The surface this nanobody covers has a helical stretch rich in acidic side chains, an exposed strand beside it, and a loop leading into that strand. It belongs to a bacterial protein of the nuclear transport factor 2 family.

The target sequence, possibly one domain of the protein: MTQAEGTQPLDELIEAVHWYFDALYEGDAELFAKVMHPRVRLFSATDEPMVELDLPTYMDIVRNRPSPASRNDPRHDRVLSIEVATPTTAHVRVQDAVLPKMFTDDLTFLRVDGQWKIVSKVWHYVLAEPGAPKV

The starting nanobody: EVQLVESGGGLVQAGGSLRLSCAASGFTVSEYIMTWYRQAPGKEREWVAAIFVGGSTVYADSVKGRFTISRDNSKNTVYLQMNSLKPEDTAVYYCNVYLRTRSRRYERYWGQGTQVTVSS

In silico complex, binder last:
């Protein structure tokens, strides 16, 4: 059987990535819940000890910090690459910011019930300015 | 003000080539995903090619090996080189960006399109 010709799945993935950017910038926990799978895991080894979060914990962090939008931060959203290797899996590398932290995020997506959802977010950050406090 | 202006379309014989241009203003093309779409009469719009910020590209299966997307950041312009054209490639071609201007949320912005007609 031929693979489905998939102009729509790429469009939907690109849209989901931009919802992710908007969710991050606005600090919008409800929008995050639309793009993140309920079983998502989030990891980073930039700090010690290594960060590991589930979705409820991440949403609490988002709700309890000033959003980039509330500070009128410039946006640093960039989609570095998208790879769609199979009908149900994709990898997306992006850059974004919650200043002073500048992130490179590796996002793994699954397509479940016709929707692209993030199931893994692994990131590294650098500080935008020398000596800025870690947040 | 955001503007996307496509050009380079025209009438061409099957097997021929065209290069489409998408001149952008109001934003920097190298900072966003830039995508070419096409729409044939009576058909839904379909994506053709995309170029990502890191420079990697993806293509629809129907155009792989024949079309190449590229950008020239000094001219803030994205190109679609179309080779080995077939009558099935006849469509209006659009470029597109996800961008925000007045809204704090990303939205799609489209050019007016350029007609490509491939005769057999």
């Amino acid at each position: 059987m031929t693979q489905a010709e998939g102009t729509q799945p790429l469009d939907e993935l690109i849209e989901a990535v931009h919802w992710y950017f908007d969710a991050l910038y606005e600090g919008d926990a409800e929008l995050f819940a639309k793009v993140m799978h309920p079983r998502v895991r989030l990891f980073s080894a930039t700090d010690e000890p290594m960060v590991e979060l589930d979705l409820p914990t991440y949403m609490d962090i988002v709700r309890n910090r000033p959003s980039p939008a509330s500070r009128n931060d410039p946006r640093h959203d960039r989609v570095l690459s998208i790879e769609v290797a199979t009908p149900t899996t994709a990898h997306v590398r992006v850059q974004d910011a919650v200043l002073p932290k500048m992130f490179t995020d590796d996002l793994t997506f699954l397509r479940v019930d016709g929707q692209w959802k993030i199931v893994s977010k692994v990131w590294h950050y650098v500080l935008a300015e020398p000596g800025a406090p870690k947040v | 003000e955001v503007q996307l202006v496509e050009s380079g379309g025209g009438l061409v014989q099957a097997g021929g080539s065209l290069r489409l241009s998408c001149a952008a203003s109001g934003f920097t093309v190298s900072e966003y995903i830039m995508t070419w779409y096409r729409q044939a009469p009576g058909k839904e719009r379909e994506w053709v090619a995309a170029i990502f910020v890191g420079g990697s590209t993806v293509y629809a299966d129907s155009v792989k090996g024949r079309f190449t997307i590229s950008r020239d950041n000094s001219k803030n312009t994205v190109y679609l080189q179309m080779n080995s054209l077939k009558p099935e490639d006849t469509a209006v071609y659009y470029c597109n960006v996800y961008l925000r201007t007045r809204s704090r949320r990303y939205e799609r912005y489209w050019g007016q399109g350029t007609q490509v007609t491939v005769s057999s």

Residues are numbered sequentially along each chain, without an antibody numbering scheme. Every structure and binding effect here is a prediction model's educated guess, and none has been measured. Each mutant makes one swap in the reference, the best nanobody so far, which at first is the starting design.

R100E reverses a charge in CDR3, where the binder's Arg100 rests against the target's Arg75, positive beside positive. In the prediction, this mutant looks like neither a better nor a worse binder than the reference, which stays. Glu100 still leans on Arg75 but forms no salt bridge, so relieving the repulsion this way seems to buy little.

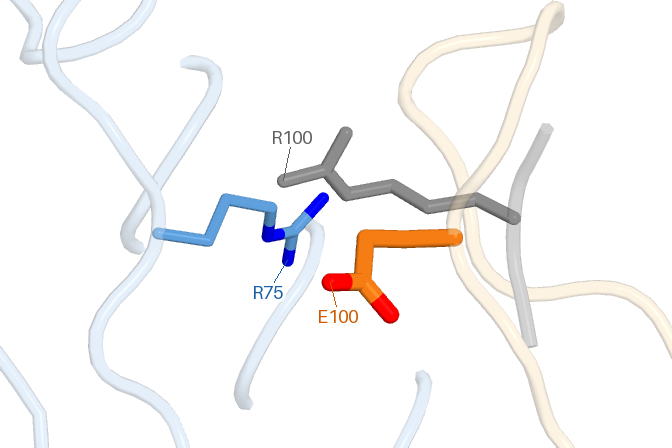
R100E beside the target's Arg75, with the old side chain in gray, the new one in orange and target residues in blue. Dashes in these pictures mark polar contacts in a single prediction; the discussion ignores those that don't recur across predictions.

Y106P replaces a CDR3 tyrosine that lies against the target's His18, Phe21, Arg75 and Asp77, hydrogen bonding to Asp77 and, through its backbone, to Asp22. The modelled interaction suffers. Of these partners, proline keeps only His18. It has no aromatic ring, hydroxyl or backbone NH, and new salt bridges from the binder's Arg100 to the target's Asp22 and Asp77 apparently cannot compensate.

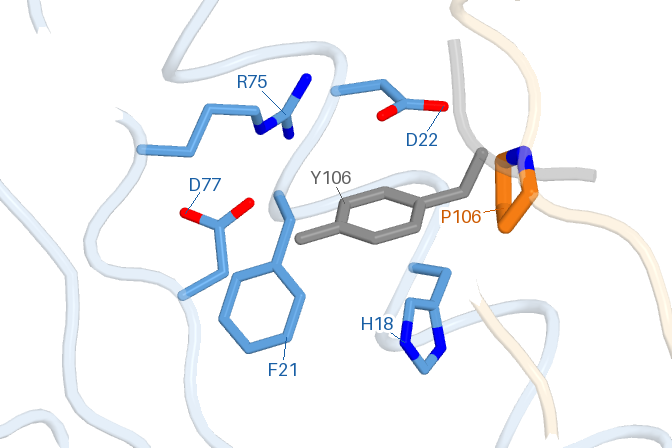
Y106P with the target's His18, Phe21, Asp22, Arg75 and Asp77.

I33E puts an acid in CDR1, where Ile33 touches the target's hydrophobic Ile14 and Val79. Predicted binding persists about unchanged, and Ile33 stays. The glutamate keeps Val79, gives up Ile14 and hydrogen bonds to the target's His18, perhaps an even trade.

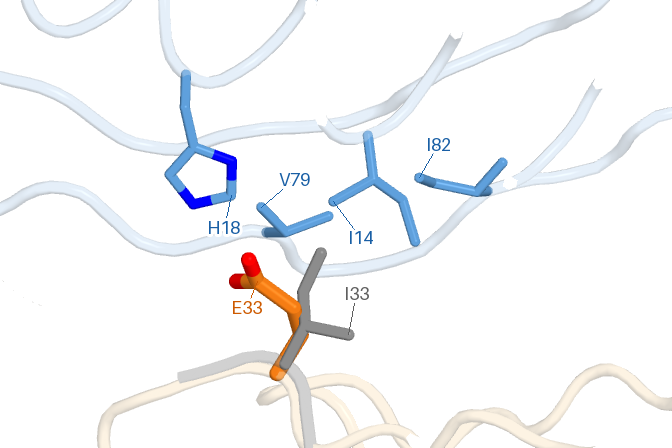
I33E with the target's Ile14, His18, Val79 and Ile82.

R100A cuts the arginine facing the target's Arg75 down to a methyl group. This pushes predicted binding sharply upward, and the mutant becomes the reference. Ala100 still touches Arg75, while the backbone hydrogen bond to that residue passes from the binder's Arg104 to its Thr101. The binder's Arg102 also reaches the target's Asn72. Since glutamate did not help, the likely benefit is less bulk, which lets CDR3 settle against the target's loop.

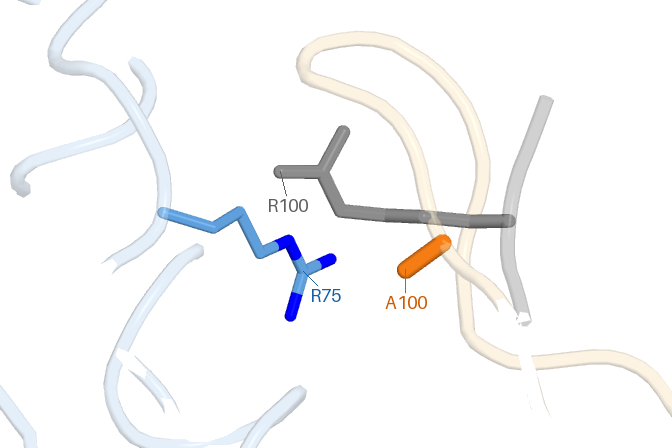
R100A beside the target's Arg75.

S103G removes a CDR3 side chain from a residue with no lasting hold on the target. Compared with the reference, the computed outcome is a loss. Gly103 makes a backbone hydrogen bond to the target's Tyr25, but the bond to Arg75 reverts from the binder's Thr101 to Arg104. Glycine's flexibility may unsettle the new arrangement of the loop.

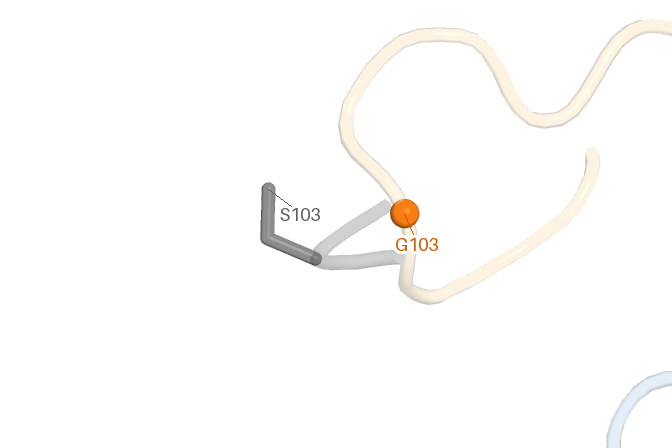
S103G, with no target residue close enough to be drawn.

Y106L puts leucine in place of the tyrosine nestled among the target's His18, Phe21, Asp22, Arg75 and Asp77. The mutant looks like a far worse binder in the model. Leucine keeps most of these neighbors and the backbone bond to Asp22, but loses Asp77 altogether. The binder's Thr101 and Arg102 also lose their hydrogen bonds to the target's loop. Hydrophobic bulk alone seems a poor substitute for tyrosine's ring and hydroxyl.

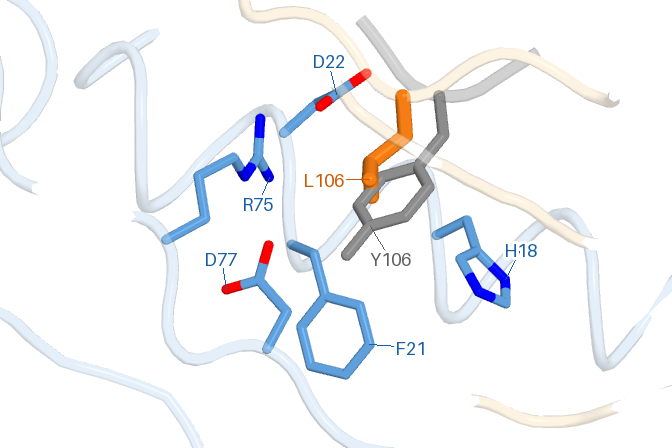
Y106L with the target's His18, Phe21, Asp22, Arg75 and Asp77.

E107R reverses the charge of a CDR3 glutamate that makes no regular contact with the target. The predicted interaction is essentially unaffected, so Glu107 stays. Arginine finds no steady partner either, which suggests that extra positive charge does little unless it reaches one of the target's acids.

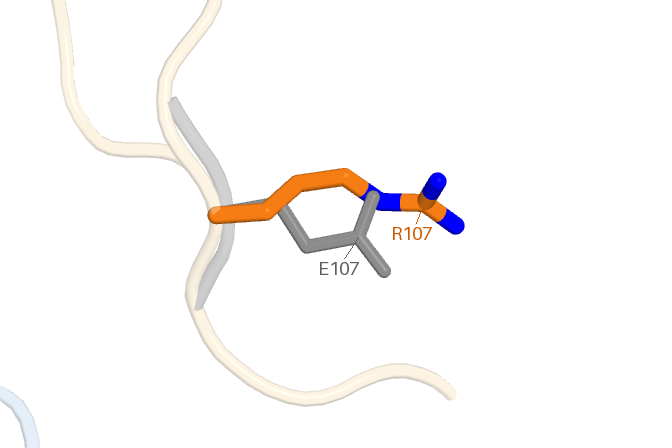
E107R, with no target residue near enough to show.

F52W enlarges a CDR2 ring that sits on Ser81 and Ile82 of the target's strand. Modelled binding deteriorates badly. Tryptophan holds on to Ile82, leaves Ser81 and touches the target's Ile14 instead. The larger ring probably cannot lie along the strand as phenylalanine does.

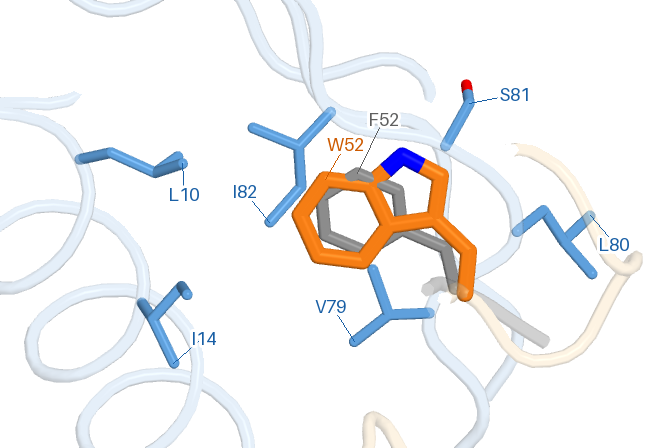
F52W with the target's Leu10, Ile14, Val79, Leu80, Ser81 and Ile82.

R105Y replaces a CDR3 arginine that, in the reference, lies against the target's Asp22 and Glu26 and forms salt bridges with Glu26 and Asp28. The swap nudges nothing into a better place overall: predicted binding goes down. Tyrosine stays against Asp22 and Glu26, adds the target's Leu31 and hydrogen bonds to Asp28, but the salt bridges are gone, as is the bond from the binder's Thr101 to Arg75. This acidic patch seems to prefer a positive charge.

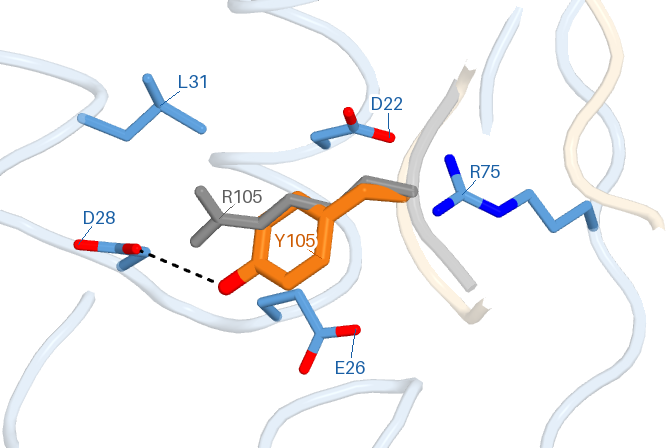
R105Y with the target's Asp22, Glu26, Asp28, Leu31 and Arg75.

R105L trades the same arginine, with its salt bridges to the target's Glu26 and Asp28, for a purely hydrophobic side chain. Against the reference, the predicted result is a loss. Leucine touches Asp22 and Glu26 but cannot pair with their charges, a likely cost. The binder's Thr101 and Arg102 also give up their hydrogen bonds to the target's loop.

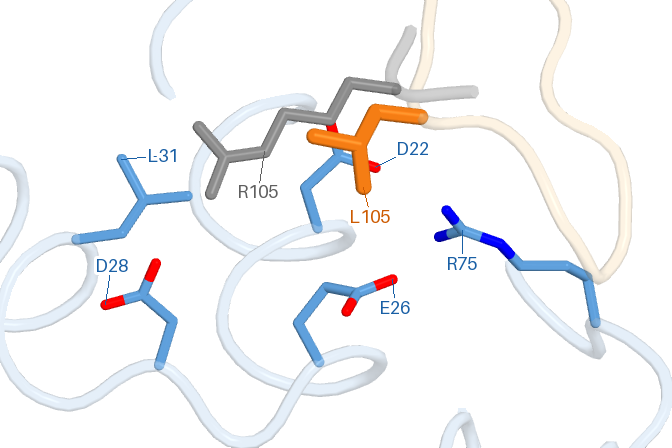
R105L with the target's Asp22, Glu26, Asp28, Leu31 and Arg75.

R102K changes the CDR3 arginine that rests on the target's Asn72 and Pro74 and hydrogen bonds to the Asn72 backbone. The mutant looks like a worse binder in the prediction. Lysine merely touches Asn72, and the bond from the binder's Thr101 to Arg75 disappears. With the charge unchanged, what matters is probably arginine's longer reach and flat, hydrogen-bonding tip.

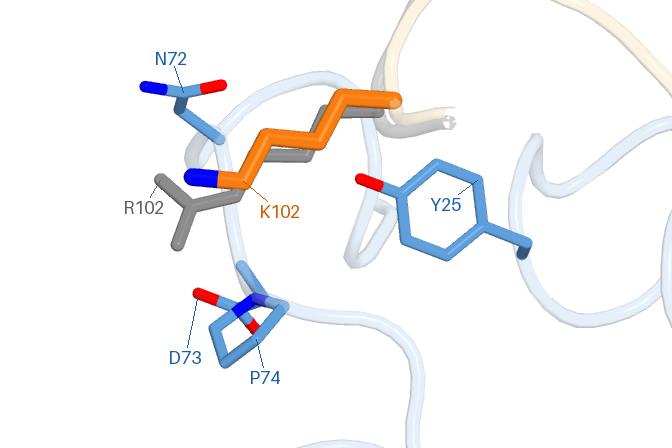
R102K with the target's Tyr25, Asn72, Asp73 and Pro74.

I33V trims one carbon from the CDR1 isoleucine that touches the target's Ile14 and Val79. The computed interaction benefits, and this mutant, carrying R100A too, is the new reference. Valine keeps Val79 and lets go of Ile14, while the binder's Tyr98 picks up the target's Glu15. A slightly closer fit is possible, but the contacts do not clearly explain the gain.

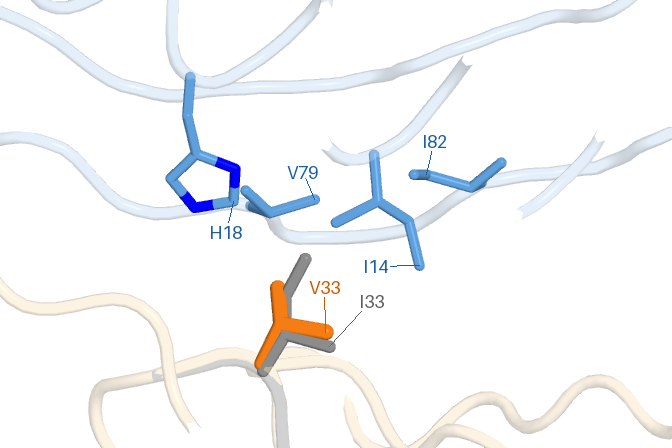
I33V with the target's Ile14, His18, Val79 and Ile82.

R105P puts proline in place of the arginine paired with the target's Glu26 and Asp28. Predicted binding deteriorates steeply. Proline only grazes the target's Asp22 and Arg75, and the binder's Thr101 and Arg102 lose their hydrogen bonds to the loop. Besides removing the charge, it constrains the backbone, which may be why it fares so poorly.

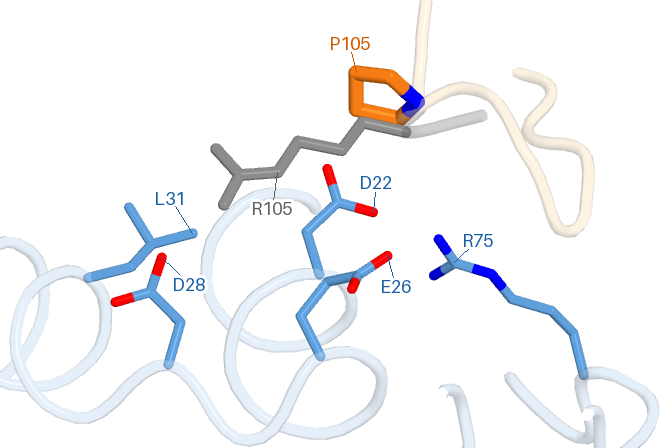
R105P with the target's Asp22, Glu26, Asp28, Leu31 and Arg75.

A100G removes the methyl group that meets the target's Arg75. Basically, this moves predicted binding nowhere, and Ala100 stays. Glycine hardly brushes Arg75, while the binder's Val33 gains contact with the target's Ile14 and His18. The result fits the idea that position 100 mainly needs to be small.

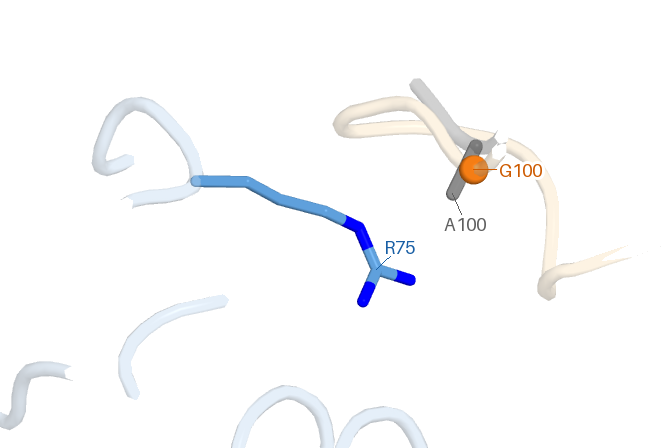
A100G beside the target's Arg75.

G54D adds a side chain in CDR2, where Gly54 makes a backbone-to-backbone hydrogen bond with the target's Leu80. The modelled outcome is a gain over the reference, and the swap is kept. Aspartate preserves that bond and also rests against Leu80. No salt bridge appears, so the benefit may come from the added contact or a less flexible turn.

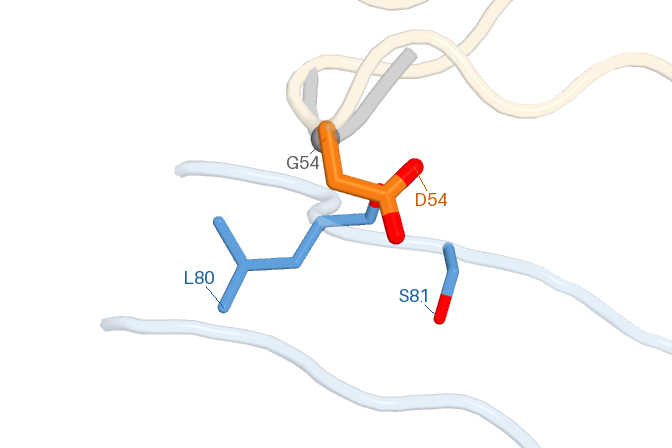
G54D with the target's Leu80 and Ser81.

The best design overall combines R100A, I33V and G54D. It is predicted to bind far better than the starting nanobody, and its interface is modelled with confidence.

Its sequence: EVQLVESGGGLVQAGGSLRLSCAASGFTVSEYVMTWYRQAPGKEREWVAAIFVDGSTVYADSVKGRFTISRDNSKNTVYLQMNSLKPEDTAVYYCNVYLATRSRRYERYWGQGTQVTVSS

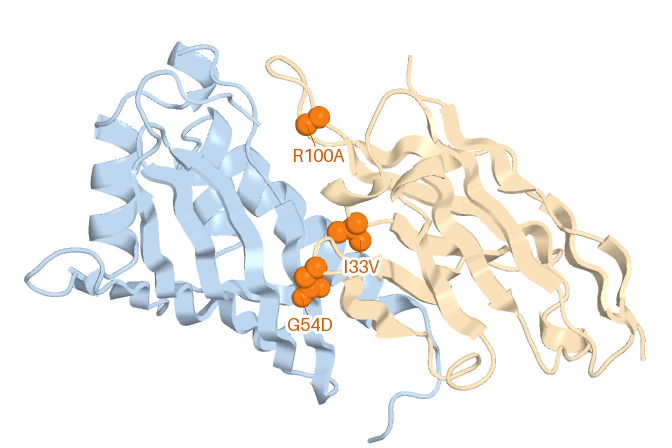
The whole final complex, with the target in pale blue, the binder in pale orange and the side chains that differ from the start as orange spheres.

So what does this target want? In CDR3, the predictions favor tyrosine at 106, reaching the target's Asp77, arginine at 105 for the acids Glu26 and Asp28, and arginine at 102 against Asn72 and Pro74. They favor a small residue at 100, beside the target's Arg75, and keeping serine at 103. Along the target's strand, they favor phenylalanine at binder position 52, aspartate at 54 and a compact valine at 33. The binder's Glu31, Tyr37, Trp47, Val53, Tyr98 and Arg108 also carry the modelled interface, though none was varied.

The predictions argue against a long side chain at 100, a larger ring at 52, an uncharged residue at 105, lysine at 102, and leucine or proline at 106. They also favor leaving the shape of CDR3 undisturbed, since every mutant that lost the backbone hydrogen bond from the binder's Thr101 to the target's Arg75 is predicted to bind worse.